# Side-chain requirements of a minibinder against aminoglycoside 6'-N-acetyltransferase

The target, an aminoglycoside 6'-N-acetyltransferase from the Terrabacteria group: MELSGEQVLLRPVADHEIEILAGIVREPEVAAWWPPPDDYEGMLVVVHEGEVIGAIQFDEENDPEFRRAGIDIFLTARQHGKGLGTDAVRTLARWLVRERGHHRLTIDPAAANTVAIRSYRKVGFKPVGVMRAYWRNHRTGVWEDGLLMDLLAEELT

The starting minibinder, of 64 residues: MKKEWNPPEYRRGLRVFREAYFEKRGLPEDDAEGWREGPRLFEELIREEPNLTVREVRERAEEL

Predicted structure:
Amino acid sequence: MELSGEQVLLRPVADHEIEILAGIVREPEVAAWWPPPDDYEGMLVVVHEGEVIGAIQFDEENDPEFRRAGIDIFLTARQHGKGLGTDAVRTLARWLVRERGHHRLTIDPAAANTVAIRSYRKVGFKPVGVMRAYWRNHRTGVWEDGLLMDLLAEELT
Amino acid sequence: MKKEWNPPEYRRGLRVFREAYFEKRGLPEDDAEGWREGPRLFEELIREEPNLTVREVRERAEEL
Repeated sequence: MELSGEQVLLRPVADHEIEILAGIVREPEVAAWWPPPDDYEGMLVVVHEGEVIGAIQFDEENDPEFRRAGIDIFLTARQHGKGLGTDAVRTLARWLVRERGHHRLTIDPAAANTVAIRSYRKVGFKPVGVMRAYWRNHRTGVWEDGLLMDLLAEELT
Repeated sequence: MKKEWNPPEYRRGLRVFREAYFEKRGLPEDDAEGWREGPRLFEELIREEPNLTVREVRERAEEL
């Protein structure tokens, strides 16, 4: 599976890329919001100009009564502020809507991560509400708020 | 030490577990019972073996 956006390519992670992703997750600006995973099984790499710059993943609920999909992403800080995260999220969101048939998508950034929230709004995600004490910051031990956001298929830009 | 399954890792583990569970049993992607049973079995697995990686979760799902 390979998905092409305007500036990024999404594809399954290769074994030799695991150390690259681990290095990105250890960057202070990434680690502030993303707990380090034990492995990268099931993730897609985000590729820009031939370089792995981060990873993106999705989850699905395909029970006919509760259908939705969700997205999680991290990128190297060296590539922040260039619209590449927006392009990656939009690319995966389009595939989830068009090929997987989802009518509603969710994403749940840390409530304090205003940069990510603005990026997701550009895709079409809207705030639903603050999830109080939603995730434990592994660096501080503090339970921090998340912001639930959703997007209906017709709102995808 | 007991692994904490943060939200992104939990969702990835569950998806990987569920994909393997559906494939093993030949279930269609929209099988409602499979979608209800998958999370229950996944939660039981990580309660009993909390330090599994997501790859190991896939392997356990293939063995059920």

The site on the target is largely acidic. It includes a loop bearing Asp38, Asp39 and Glu41, a strand running from Gln57 to Glu61, and the nearby Asp72, Asp108 and Tyr134. The binder has three helices and lays the first across this surface. All structures and effects described here are predictions, and none rests on a binding measurement. Each mutant is made from, and compared with, the best design so far, called the incumbent.

## 1. Asn6→Gln and Pro7→Asn

Binder Asn6, just before helix 1, rests against target Pro35, while Pro7 begins the helix against target Tyr134. The double mutation is predicted to weaken binding greatly. No reliable bound arrangement emerges. Losing the rigid proline may disturb the start of the helix, but the two effects cannot be separated.

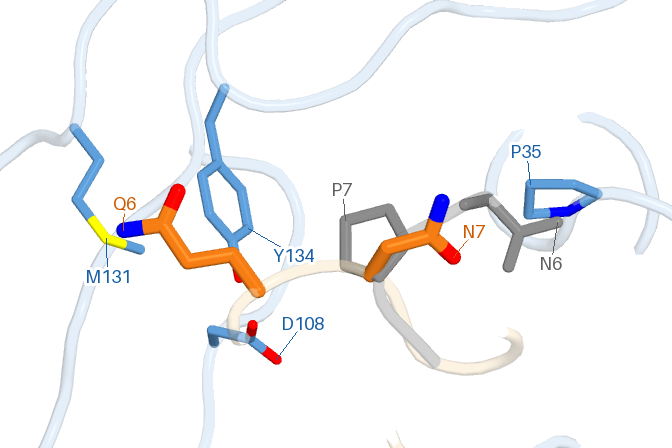
Asn6→Gln and Pro7→Asn overlaid on the incumbent's pose near target Pro35 and Tyr134, with old side chains gray, new ones orange and target residues blue. Throughout, dashed lines are the polar contacts of just the one model drawn; the discussion ignores those that don't recur across predictions.

## 2. Pro8→Ala and Trp35→Gln

In helix 1, Pro8 touches target Trp34 and Asp72, and its backbone hydrogen-bonds to Gln57. In helix 2, Trp35 lies along target Glu60 to Asp63. The modelled interface improves, and both mutations are carried forward.

Ala8 keeps the contacts with target Gln57 and Asp72, whereas Gln35 touches only Asn62. Binder Arg55 loses its salt bridge to target Glu41. Neither original ring appears essential, although the contacts do not reveal which mutation helps.

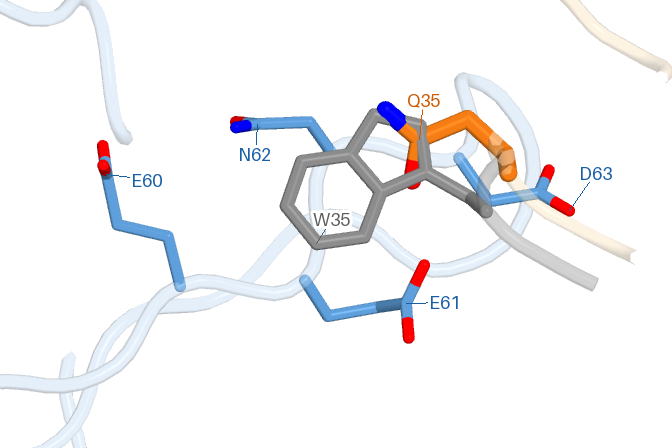
Trp35→Gln beside target Glu60, Glu61, Asn62 and Asp63.

## 3. Arg15→Trp and Thr53→His

Arg15, in helix 1, hydrogen-bonds to the backbone of target Gly42 and Phe58 and lies against Phe58 and Asp59. The binder's loop residue Thr53 hydrogen-bonds to target Asp39. This mutant is a far poorer predicted binder and cannot be placed on the target with confidence. Tryptophan may be too bulky beside the strand, or histidine may fail to replace the threonine's bond.

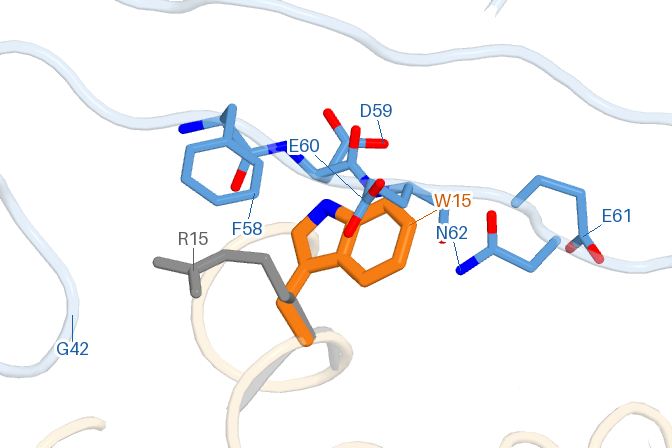
Arg15→Trp overlaid on the incumbent's pose near target Gly42, Phe58 and Asp59.

## 4. Ala8→Gly and Arg12→Leu

Binder Ala8 contacts target Gln57 and Asp72. One helical turn later, Arg12 forms a salt bridge with target Asp39, hydrogen-bonds to Gln57 and the backbone of Asp39 and Glu41, and touches Met43. The modelled interface deteriorates severely, leaving no dependable pose. Leucine cannot reproduce this polar network and glycine may loosen the helix, so either could be responsible.

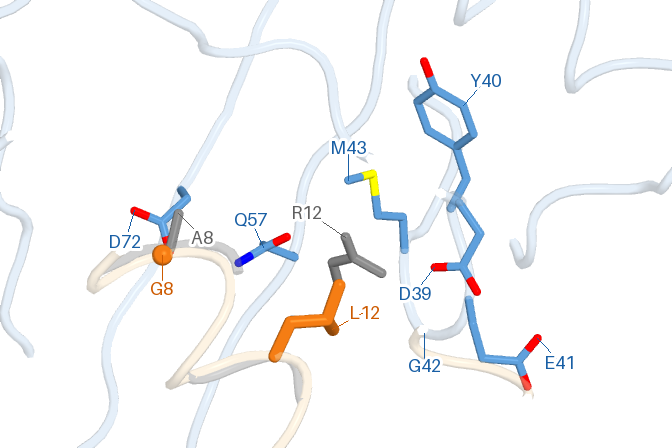
Ala8→Gly and Arg12→Leu overlaid on the incumbent's pose near target Asp39, Glu41, Gln57 and Asp72.

## 5. Arg12→Ile

Here binder Arg12, which links the target's acidic loop to Gln57, is replaced alone. The mutation is predicted to weaken binding sharply. Ile12 fits against target Gly42, Met43 and Gln57 but makes none of the arginine's polar bonds, and new salt bridges from binder Arg55 to target Asp15 and Glu41 do not compensate. Nonpolar contact thus seems insufficient at position 12.

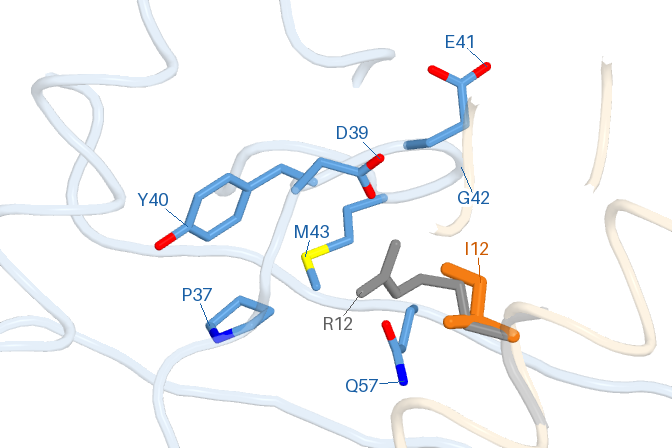
Arg12→Ile among target Asp39, Glu41, Gly42, Met43 and Gln57.

## 6. Arg15→His and Val57→Ala

Binder Arg15 bonds to the target backbone at Gly42 and Phe58, while Val57, in helix 3, has no stable contact with the target. The mutant is a better predicted binder and becomes the incumbent.

His15 lies along target Phe58, Asp59 and Glu60, and Ala57 stays out of the interface. Salt bridges seen in the starting design return, from binder Arg18 to target Glu61 and from binder Arg55 to target Glu41. A compact ring may suit the strand better than tryptophan does, though neither was tested alone.

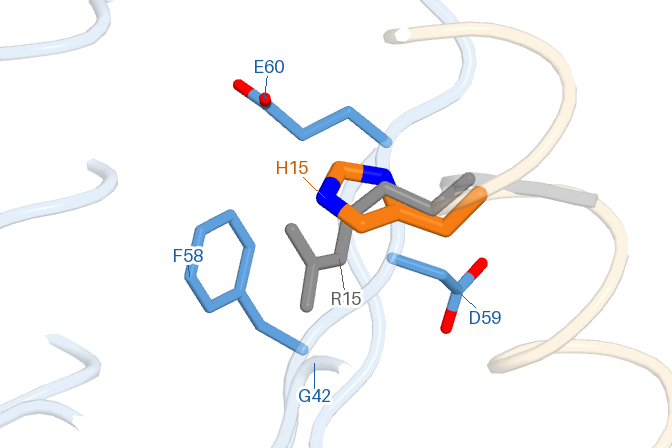
Arg15→His beside target Gly42, Phe58, Asp59 and Glu60.

## 7. Arg58→Asn

From helix 3, Arg58 forms a salt bridge with target Glu41. Its replacement is predicted to weaken binding. Asn58 only grazes the glutamate, suggesting that this position benefits from arginine's reach and positive charge.

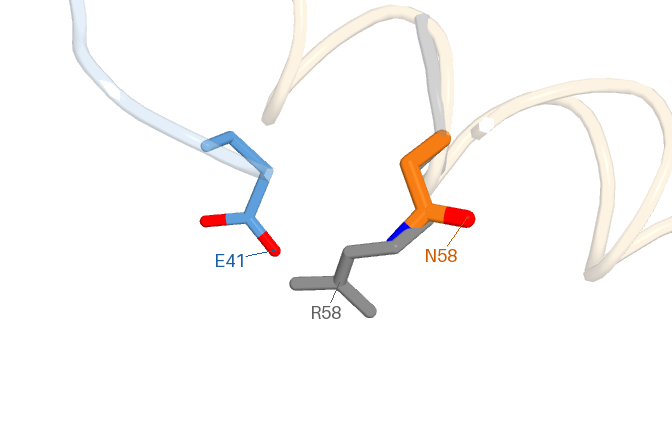
Arg58→Asn near target Glu41.

## 8. Glu4→Val and Asn6→Ser

In the binder's N-terminal loop, Glu4 pairs with target Arg136 and Asn6 touches target Pro35. Predicted binding is essentially unchanged, and the incumbent stays. Val4 rests against target Arg136 and Trp143, while Ser6 still meets Pro35. The added nonpolar contact may offset the lost salt bridge, or that bridge may contribute little.

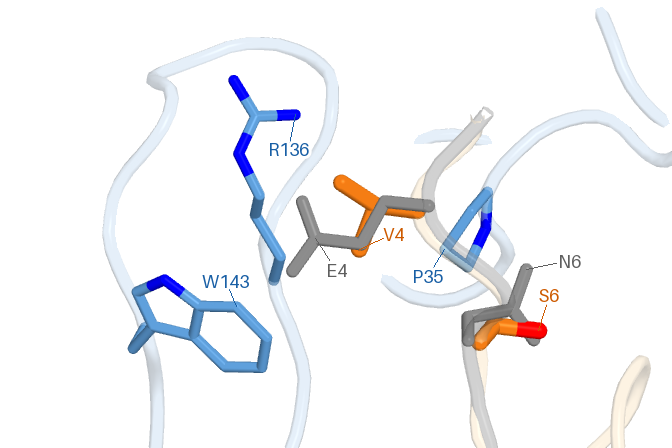
Glu4→Val and Asn6→Ser with target Pro35, Arg136 and Trp143.

## 9. Asn6→Ser

Binder Asn6, the neighbour of target Pro35, now changes alone. The modelled interface neither improves nor deteriorates appreciably, and the mutation is not kept. Serine preserves the contact, so asparagine is evidently not required. By implication, Glu4→Val is also roughly neutral in mutant 8.

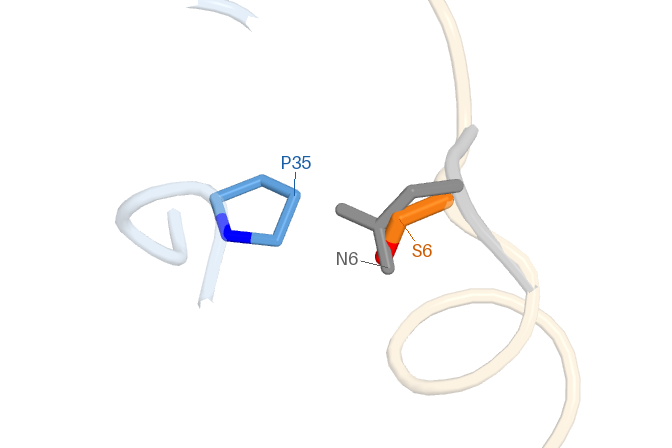
Asn6→Ser next to target Pro35.

## 10. Pro7→Met and Ala8→Met

Binder Pro7 sits against target Tyr134 and Trp135, and binder Ala8 contacts target Gln57 and Asp72. The result is a much poorer predicted binder. Met7 retains only target Tyr134, while Met8 adds contacts with target Trp34 and Pro35. Long, flexible side chains may fit the start of helix 1 badly, even where they touch more of the target.

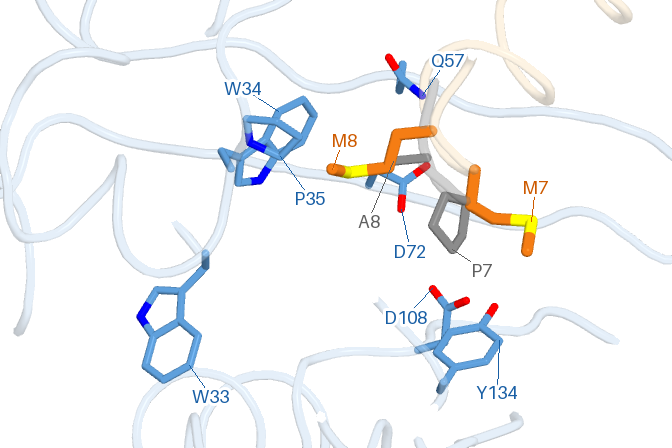
Pro7→Met and Ala8→Met among target Trp34, Pro35, Gln57, Asp72 and Tyr134.

## 11. Arg25→Met

Arg25, late in helix 1, makes no lasting contact with the target. Predicted binding stays about level, and the incumbent is retained. Met25 is likewise unengaged, which probably explains the indifference.

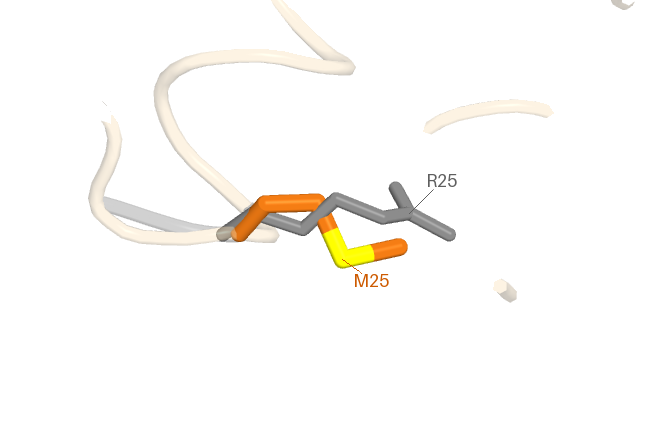
Arg25→Met, with no target residue near enough to be drawn.

## 12. Val16→Ser and Val54→Arg

Val16 in helix 1 and Val54 in helix 3 both lean on target Glu41, and the Val54 backbone hydrogen-bonds to target Asp39. The modelled interface deteriorates greatly.

Ser16 loses touch with the target, while Arg54 forms salt bridges with target Asp38 and Asp39 and reaches Gln57. Meanwhile, binder Ala8 loses target Gln57 and Asp72, and binder Arg12 loses its bond to the Asp39 backbone. The new arginine may compete with helix 1 for the same partners, although the loss of Val16 could also matter.

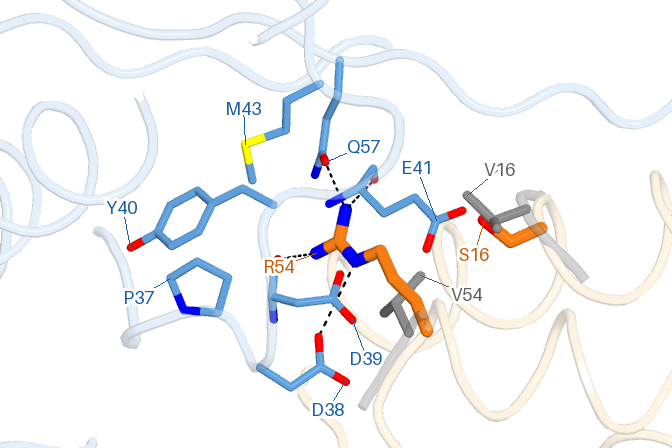
Val16→Ser and Val54→Arg with target Asp38, Asp39, Glu41 and Gln57.

## 13. Pro39→Lys

Binder Pro39 lies within helix 2 and has no persistent partner on the target. The mutation is predicted to strengthen binding and is carried forward. Lys39 has no such partner either, but binder Ala32 now touches target Pro64, and binder Arg36 forms a salt bridge with target Asp63. Because proline interrupts helical hydrogen bonding, its removal plausibly lets helix 2 settle against the target.

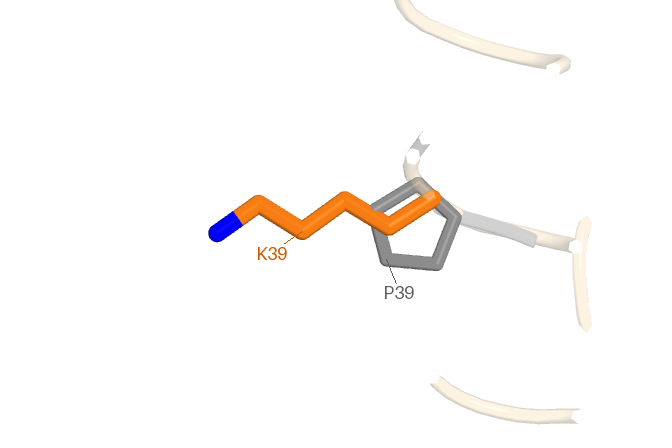
Pro39→Lys, with no target residue close enough to appear.

## 14. Leu52→Phe and Arg55→Pro

Leu52, in the loop before helix 3, does not steadily engage the target. Binder Arg55 touches target Glu41 and hydrogen-bonds through its backbone to Asp39. The pair is predicted to weaken binding drastically, and no credible pose is found. Proline lacks an amide hydrogen and may abolish that backbone bond, though a contribution from Phe52 cannot be excluded.

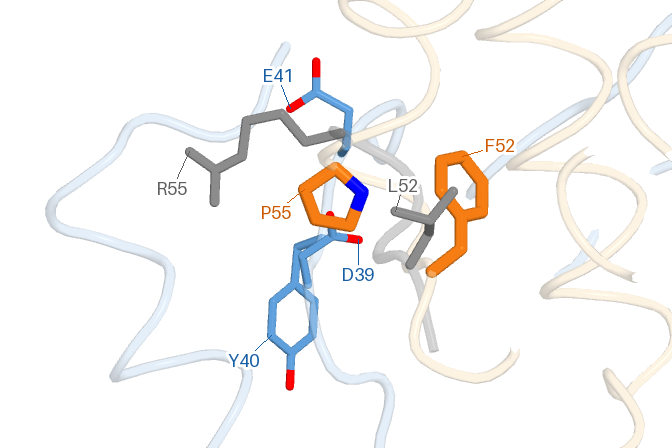
Leu52→Phe and Arg55→Pro overlaid on the incumbent's pose near target Asp39, Tyr40 and Glu41.

## 15. Pro7→Met and Arg18→Tyr

Binder Pro7 contacts target Tyr134 and Trp135. Further along helix 1, Arg18 bonds to the backbone of target Glu60 and pairs with Glu61. This mutant is a far poorer predicted binder.

Met7 again loses target Trp135, and Tyr18 scarcely reaches target Glu60. The salt bridges from binder Glu4 and Arg11 to target Arg136 and Asp59, respectively, also disappear. Every mutant lacking Pro7 fares badly, which suggests that it matters, but each carries a second mutation.

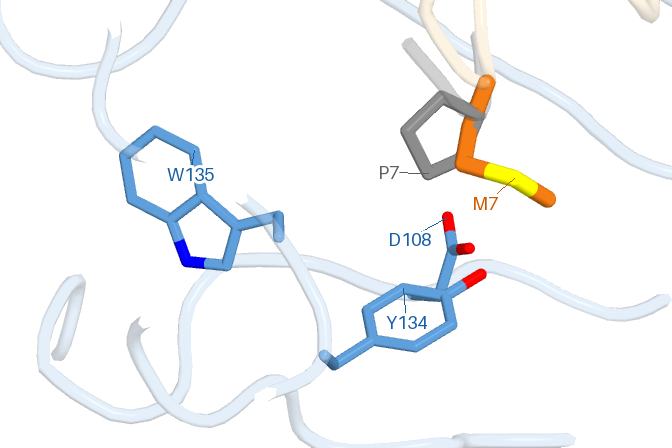
Pro7→Met beside target Asp108, Tyr134 and Trp135.

## 16. Glu29→Arg

Glu29, in the loop after helix 1, forms a salt bridge with target Arg100. Reversing its charge leaves predicted binding much the same, and the incumbent stands. Arg29 rests against target Asn62 and the like-charged Arg100, while binder Arg55 gains a salt bridge to target Asp15. Either the original pair adds little or these changes balance its loss.

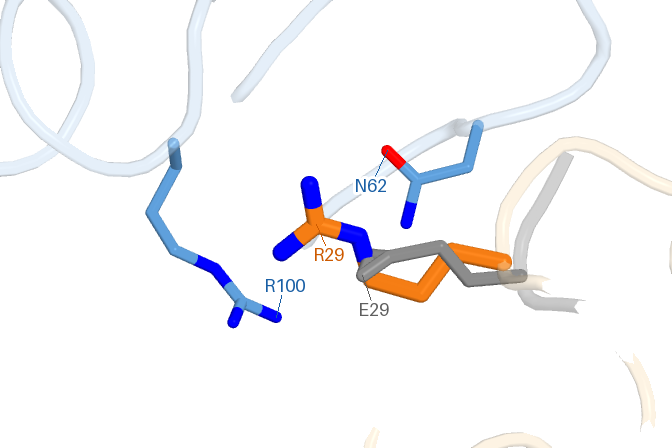
Glu29→Arg near target Asn62 and Arg100.

## The final design and what the target favors

The best design is mutant 13, which carries Pro8→Ala, Arg15→His, Trp35→Gln, Pro39→Lys and Val57→Ala. It is a far better predicted binder than the starting design, and its interface is modelled with confidence.

Its sequence is: MKKEWNPAEYRRGLHVFREAYFEKRGLPEDDAEGQREGKRLFEELIREEPNLTVREARERAEEL

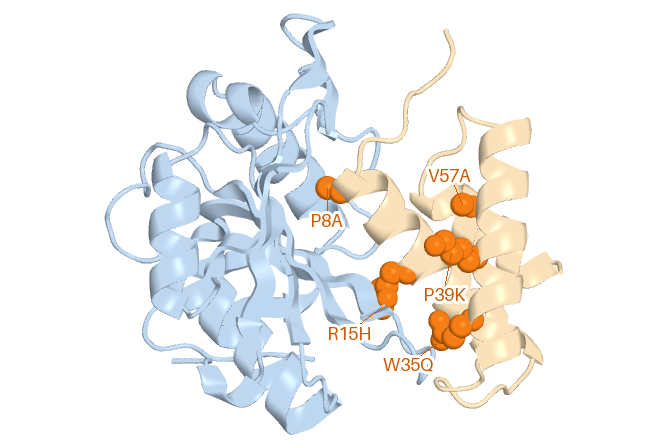
The final complex, with the target pale blue, the binder pale orange and side chains that differ from the start shown as orange spheres.

The predictions favor long, positively charged side chains that reach the target's carboxylates and backbone. Single mutations support this for binder Arg12, at target Asp39 and Gln57, and for binder Arg58, at target Glu41. Binder Arg11 pairs with target Asp59, Asp72 and Asp108, and binder Arg18 with Glu61, but the former is never mutated and the latter never alone.

With the weaker evidence of paired mutations, the predictions also favor a binder with proline at 7, a small alanine at 8, histidine at 15, glutamine at 35 and valines at 16 and 54, leaving the backbone of 54 and 55 free to bond to target Asp39. Helix 2 does better with lysine than with proline at 39, while positions 4, 25 and 29 tolerate the substitutions tried and position 6 accepts serine.

The predictions disfavor an aliphatic residue at binder position 12 and a short, neutral one at 58. Less certainly, they argue against bulky side chains at 7, 8 and 15, proline at 55, and an arginine at 54 that reaches for partners already held by helix 1.